Design review of a nanobody against a CarD family regulator

The target was a CarD family transcriptional regulator from Eubacterium, possibly a single domain of it.

Target sequence: MFNVGDRVVYPMYGAGVIEGIETREVDGQELSYYVLHIPIGDLKILISKNKADILGLRALNSAEKVIDIVNNAEPIDMSNNWNLRYKENMAKLKTGDLFKITQVFKTLFLRERVKSLSSIEKKLLGTAKQIILSEIILSQDTDKSHAEELLMHGIAIPIK

Starting nanobody: QVQLQESGGGLVQAGGSLRLSCVASGRTVSDMPFVWFRQAPGKERKFVAAILSKRILLAESVKGRFTISRDNAKNTVHLQMNSLKPEDTAVYYCHSADLETLESYWGKGTQVTVSS

Predicted complex (target, then binder):
């Protein structure tokens, strides 16, 4: 359960702040919604409180944990099968797990330096990047430029 | 092409201070990111502090106790460690990278031991 001012992560969208809680009456019952503001993209999203756990809404990782994840998540082996690779990577992003998302990002980023990515893989790379940057920005109270520097440094740490 | 060497570790009593140095050769420190990590026996490597182009970052566990700085004249990055605790005991590593080539540079590490 979250309160106004709490910093949270919504899978596929990234990190944001709960700006308010709205209640609405549906069929004689009061239903409560979080009003989530995600600064990247300036998005406002209503999330039903009773569905928050199923949707994977989670607290922001601590500043130290975010840095440790960004530095320690390693690239992964990926299937040579196009459709399986896409499904596996999308599933990892949908978990909302920063470690898994960073693995996807690092793997696709490094593949792009060796060979061109497909348009679909470029979109996955961009989505993963934005999600990671959003959590860095909020957890470190920093801006996008410094978050990108931190992420790029994490890629440079030794890779199998 | 860049070589890093740490120094300044040692044995210190809890509450004491140490100043670690990371000397770079082959390139100036002013435009490189530097990160201090630490690793206790049997544990994962943990982030301690970073000095980036425009920002200093500190692990939550060391905020208020550690500071990181550059000394461009000596081509050195420092980690000032104050109010040391036994849980700070670890090998401390200096790391840097060329963000364009992604080439990675590590020092060999310097042992810090904090006795109670």
């Amino acid at each position: 359960m979250f309160n106004v001012g709490d910093r949270v992560v919504y899978p596929m969208y990234g990190a944001g702040v709960i700006e308010g809680i709205e209640t609405r009456e549906v069929d004689g019952q009061e239903l409560s919604y979080y009003v989530l503001h995600i600064p990247i993209g300036d998005l406002k999203i209503l999330i039903s409180k009773n569905k928050a756990d199923i949707l994977g809404l989670r607290a922001l990782n601590s500043a130290e944990k975010v840095i440790d994840i960004v530095n320690n998540a390693e690239p992964i082996d990926m299937s040579n099968n196009w459709n399986l690779r896409y499904k596996e990577n999308m599933a990892k992003l949908k978990t909302g797990d920063l470690f898994k998302i960073t693995q996807v990002f690092k793997t696709l980023f490094l593949r792009e330096r060796v060979k061109s990515l497909s348009s679909i893989e470029k979109k996955l790379l961009g989505t993963a990047k934005q999600i990671i940057l959003s959590e860095i920005i909020l957890s470190q109270d920093t801006d996008k430029s410094h978050a990108e520097e931190l992420l790029m440094h994490g890629i440079a740490i030794p890779i199998k | 092409q860049v070589q890093l060497q740490e120094s300044g570790g040692g044995l210190v009593q809890a509450g004491g201070s140490l100043r670690l140095s990371c000397v770079a050769s082959g390139r100036t420190v002013s435009d490189m990111p530097f990160v201090w990590f630490r690793q206790a026996p049997g544990k994962e490597r943990k982030f301690v502090a970073a000095i980036l182009s425009k920002r200093i970052l500190l692990a939550e566990s060391v905020k208020g106790r550690f500071t990181i700085s550059r000394d461009n004249a000596k081509n050195t990055v420092h980690l000032q460690m104050n109010s040391l605790k036994p849980e700070d005991t670890a090998v401390y590593y200096c790391h840097s990278a060329d963000l364009e080539t992604l080439e990675s540079y590590w020092g060999k590490g310097t042992q810090v031991t904090v006795s109670s």

The site was a helical surface including target I67, R113, H146, E149, H153 and I155. Numbering runs sequentially along each chain, not by an antibody scheme. All structures and binding effects here, however plausible, were computed rather than measured.

The first step tried K54G/E100S, and binding was expected to increase over the start. In the binder's CDR2, glycine gave up the lysine's packing on target H146, while in CDR3, position 100 lost its backbone hydrogen bond to target R113. Other hydrogen bonds went too, but binder L52 gained packing on target L150, and binder L57 on target I67. Better nonpolar packing may have outweighed the losses. This variant became the current lead.

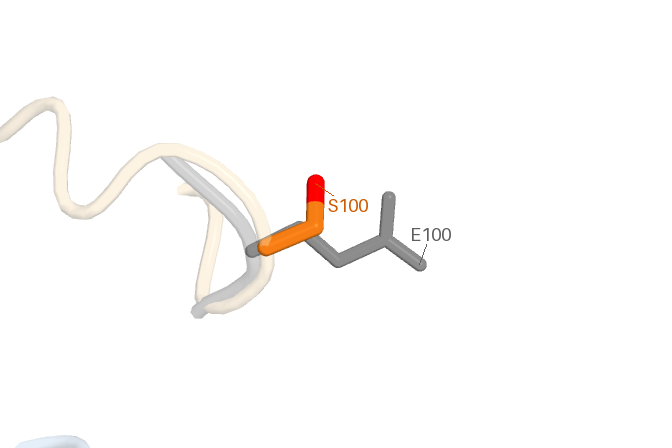
E100S, with no target residue near enough to draw; close-ups show old side chains gray, new ones orange and target residues blue. These views use one predicted model apiece and draw its polar contacts as dashes; a bond that most other predictions lack is treated as absent in the text.

P33F/V35T/L102I sharply reduced predicted binding and was dropped. Binder P33 and V35 had rested against target H153, and binder L102 against target R113 and I155. The variant could not be placed reliably, so its contacts were unknown. Added bulk, polarity or altered branching could each have disturbed the fit.

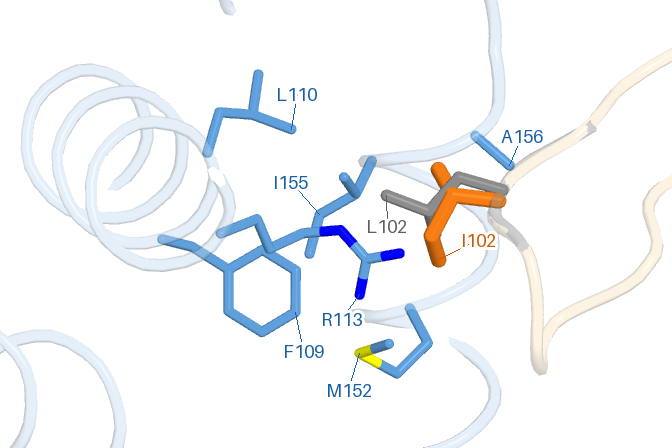
L102I with target F109, R113, I155 and A156.

With V35A/L52G/I56V/L57I, the modelled interaction lost much of its strength, and the current lead stayed. Binder L52 had lain against target E149 and L150, and binder L57 against target I67, Q140 and L150. No dependable pose emerged. Trimming binder positions 35 and 52 plausibly removed useful packing surface.

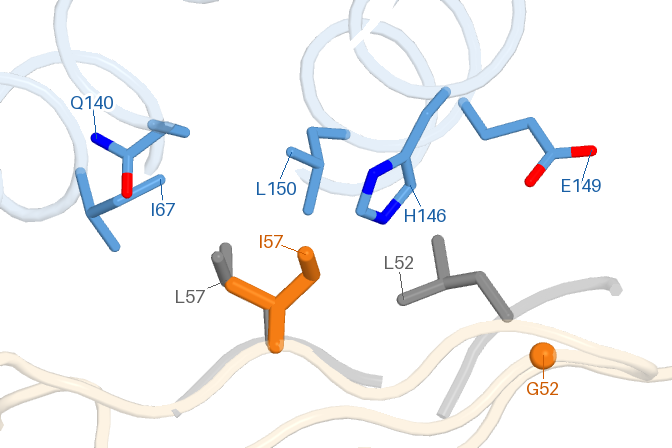
L57I/L52G overlaid on the earlier pose, with target I67, H146, E149 and L150.

Once P33Q/S53H/T101S/L102W was introduced, the nanobody was predicted to bind far more weakly, and the set was discarded. It removed the binder S53 hydroxyl, a suitable hydrogen-bond partner for target E149, and put a large ring where leucine had met target I155. Either could have mattered, but the binding mode was unresolved.

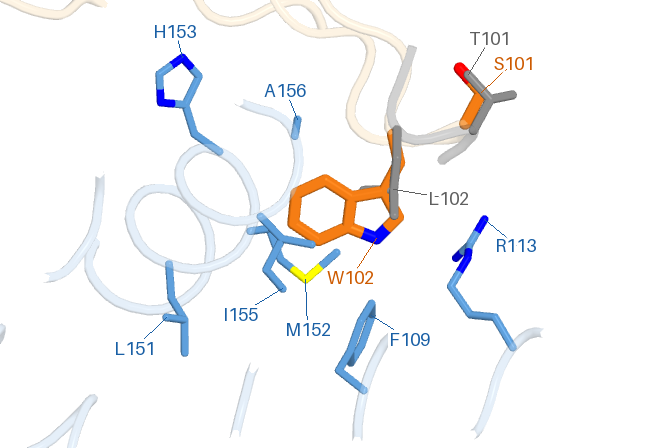
L102W/T101S overlaid on the earlier pose, with target F109, R113 and I155.

For S100R/L102W, binding was expected to fall far below the current lead, and neither mutation was kept. Binder S100 had only grazed target R113. Arginine there might have brought like charges together, or tryptophan might have crowded the leucine's site; no trustworthy pose was available to decide.

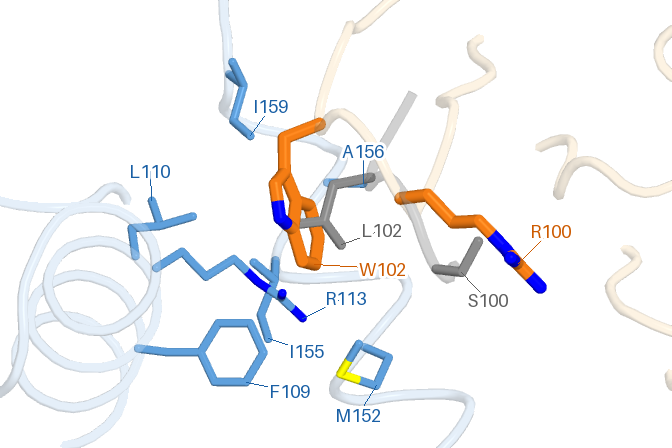
L102W/S100R with target F109, R113 and I155.

L52F/L57Y/S100D/L102M cut predicted binding heavily and was set aside. Aromatic rings replaced the two binder leucines on target L150, and flexible methionine replaced the one on target I155. The pose became uncertain, suggesting that hydrophobic character alone did not secure a fit.

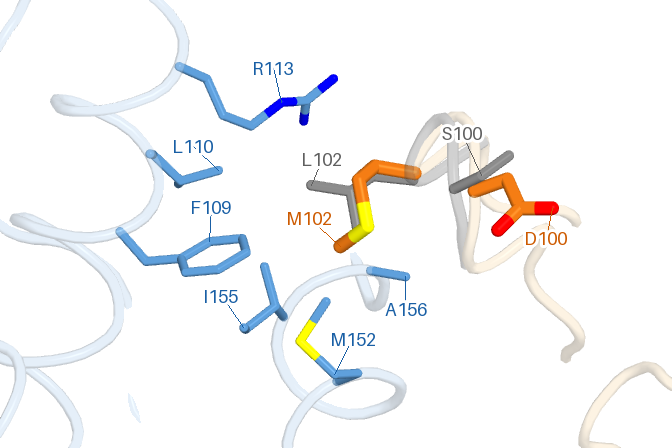
L102M/S100D with target R113, M152 and I155.

The computed interaction of S53K/L57Y/H95T was much weaker, leaving the current lead unchanged. Binder H95 had both stacked against and hydrogen-bonded to target H153, which short threonine would struggle to match. Lysine at binder position 53 might have paired with target E149, but no credible pose supported that.

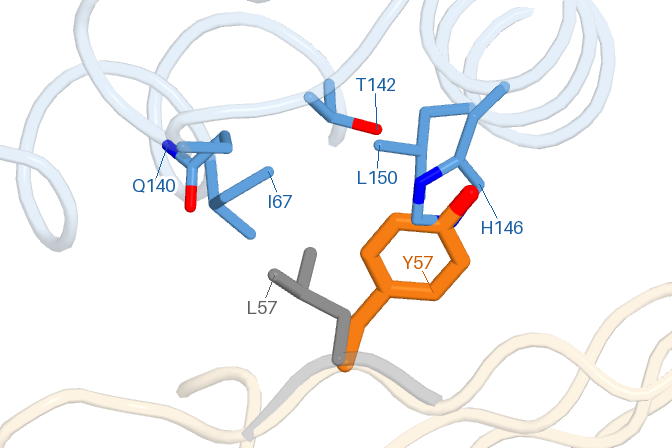
L57Y overlaid on the earlier pose, with target I67, Q140 and L150.

L99R/L102F made the nanobody a far weaker predicted binder and was not retained. These CDR3 leucines had covered target M152, H153, R113 and I155. A charge and a rigid ring may have suited that patch poorly, although the variant's placement was too uncertain to show it.

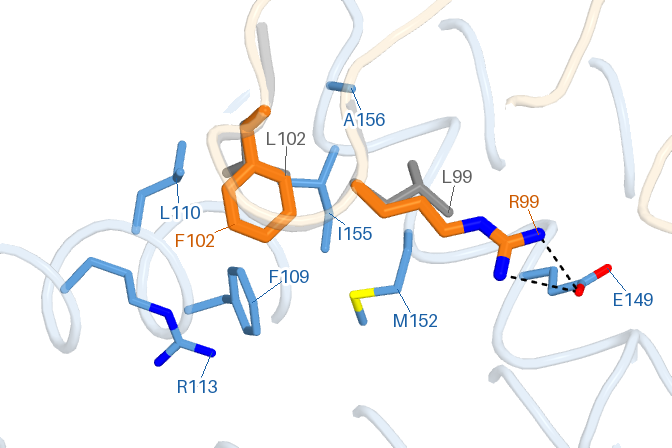
L102F/L99R with target R113, E149, M152 and I155.

With V35P/R55I/L99F/S104R, expected binding dropped steeply, and the current lead stood. Binder R55 had formed a salt bridge with target D143, and binder S104 a hydrogen bond to the target A156 backbone. The mutations also altered two residues touching target H153, and proline may have distorted the strand at binder position 35. No reliable complex resulted.

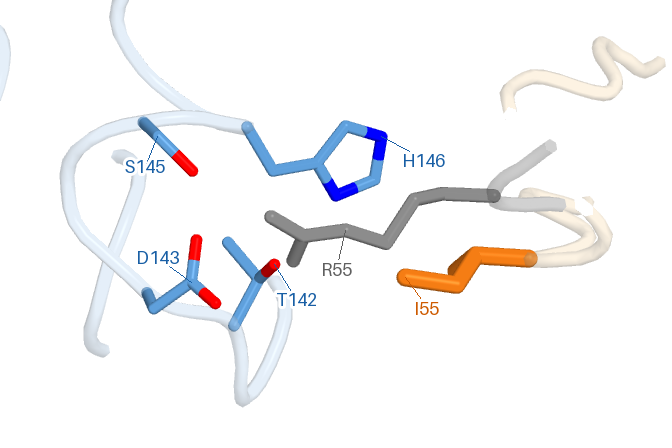
R55I overlaid on the earlier pose, with target T142, D143 and H146.

F34V/L57M/S100E boosted predicted binding and became the current lead. Binder M57 kept the leucine's contacts with target I67, Q140 and L150 and also reached H146. Restoring binder E100 recovered the backbone hydrogen bond to target R113, while position 34 made no lasting target contact before or after. Either added interaction could have helped.

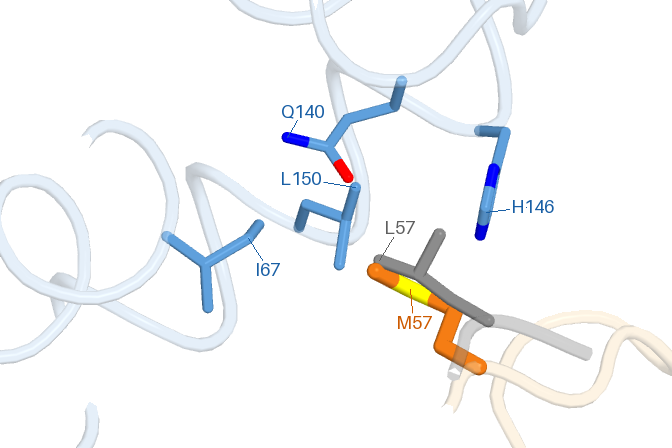
L57M with target I67, Q140, H146 and L150.

The modelled interaction of L52A/S53Q/R55Q/L102F lost a great deal of strength, and the variant was abandoned. It changed both binder residues meeting target E149, removed the charge paired with target D143, and again enlarged binder L102. With no clear pose, the cause could not be assigned.

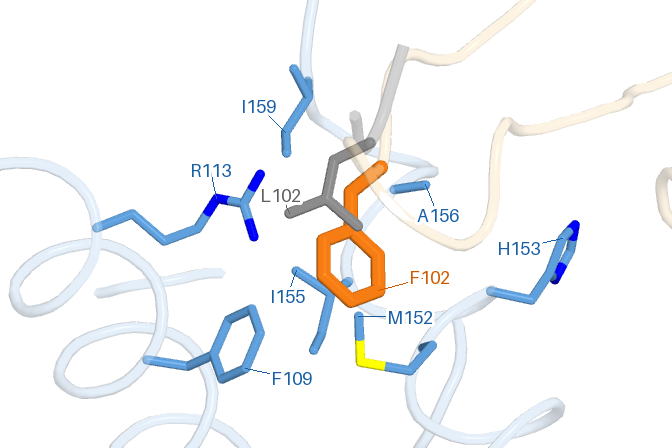
L102F overlaid on the earlier pose, with target F109, R113, I155 and I159.

Once V29I/R55G/M57I/S104G was introduced, the nanobody became a tighter predicted binder and the new current lead. Binder G55 exchanged the arginine's contacts, including its salt bridge, for a backbone hydrogen bond to target H146. Binder L52 gained packing on H146, and binder S53 a backbone bond to target E149. Binder I57 only brushed the target, G104 lost the bond to target A156, and position 29 stayed out of contact. Glycine may have let CDR2 settle closer to the helix, though no mutation was isolated.

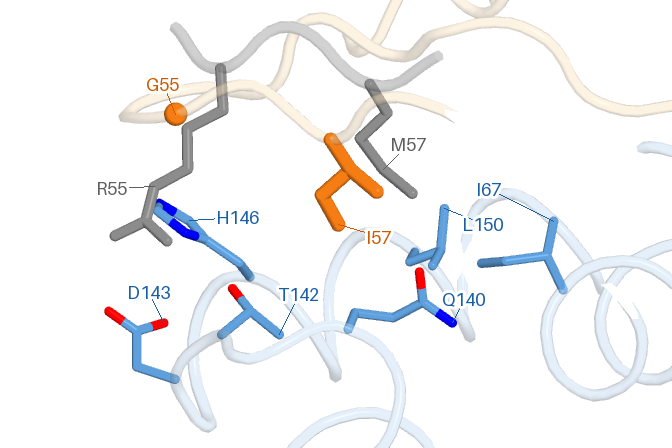
M57I/R55G with target Q140, D143, H146 and L150.

For L52R/G54L/E100D/L102I, binding was expected to decrease greatly, so nothing was carried forward. Binder G54 had bonded through its backbone to target H146, binder L52 had packed on H146 and E149, and binder L102 had reached target F109. Bulkier CDR2 side chains may have obstructed that close approach, but the pose was undetermined.

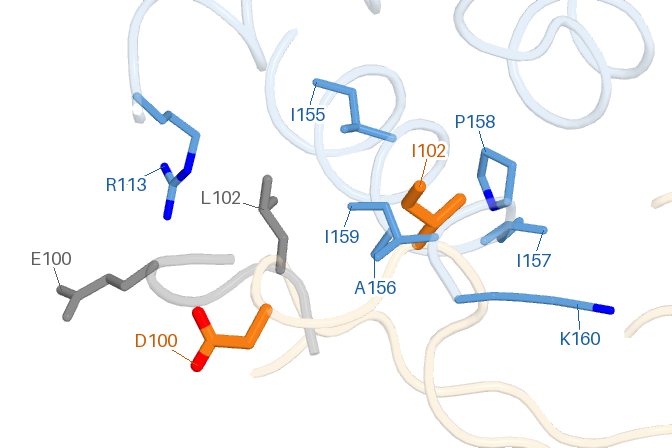
L102I/E100D overlaid on the earlier pose, with target R113, I155 and A156.

S53Y/G54L reduced predicted binding severely and was rejected. Binder Y53 kept the backbone bond to target E149 but lost the serine's side-chain bond. Binder L54 lost the backbone bond to target H146 and hardly met it. This suggested that the turn fitted best with small residues.

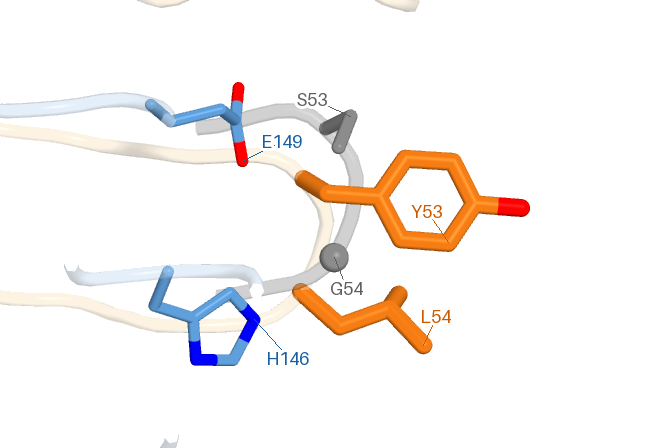
G54L/S53Y with target H146 and E149.

The computed interaction of L52I/G54S/L99M/L102M was far weaker than the current lead's, and the set was not adopted. Though conservative, the mutations reshaped binder contacts with target H146, E149, M152 and I155 at once, and no convincing pose remained. Exact shape may have mattered as much as chemical class.

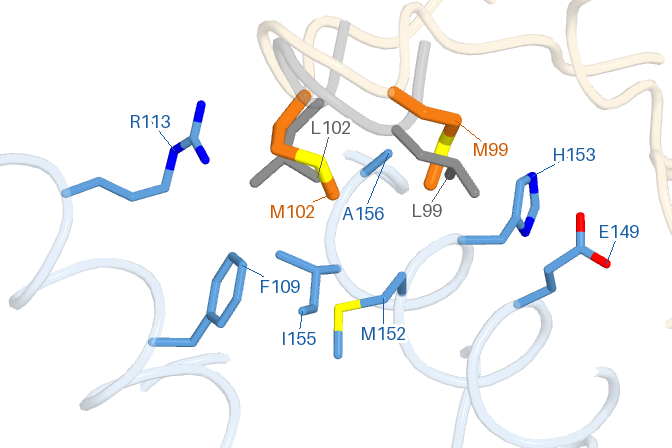
L102M/L99M with target F109, E149, M152 and I155.

The best design came from step 12 and carried V29I/F34V/K54G/R55G/L57I/S104G. It was predicted to bind far better than the start, with a confidently modelled interface.

Final nanobody: QVQLQESGGGLVQAGGSLRLSCVASGRTISDMPVVWFRQAPGKERKFVAAILSGGIILAESVKGRFTISRDNAKNTVHLQMNSLKPEDTAVYYCHSADLETLEGYWGKGTQVTVSS

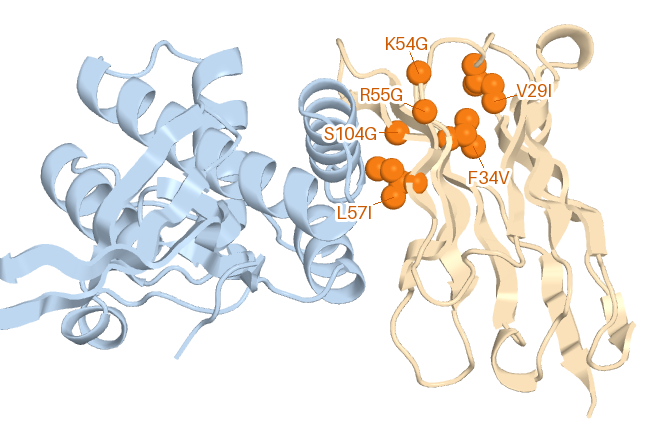
The final complex, target pale blue and binder pale orange, with side chains that differ from the start as orange spheres.

Against this target, the predictions favored a compact CDR2 turn: binder L52 against target H146 and E149, S53 hydrogen-bonding to E149, and glycines at 54 and 55 offering their backbone to H146. They favored surrounding target H153 with binder P33, V35, F37, H95 and L99, keeping binder L102 on target F109, R113 and I155, and retaining the backbone bond from binder E100 to R113. In the framework, binder F47 covered target I67, and binder K46 paired with acidic target E64 and D68. Binder position 57 accepted leucine, methionine or isoleucine, and the salt bridge from position 55 was dispensable.

The predictions argued against replacing binder L52, S53, L99 or L102, disturbing the residues around target H153, or putting a side chain back at binder position 54. Every variant that did so fared much worse, but each carried several mutations, so these cautions are inferences rather than isolated effects.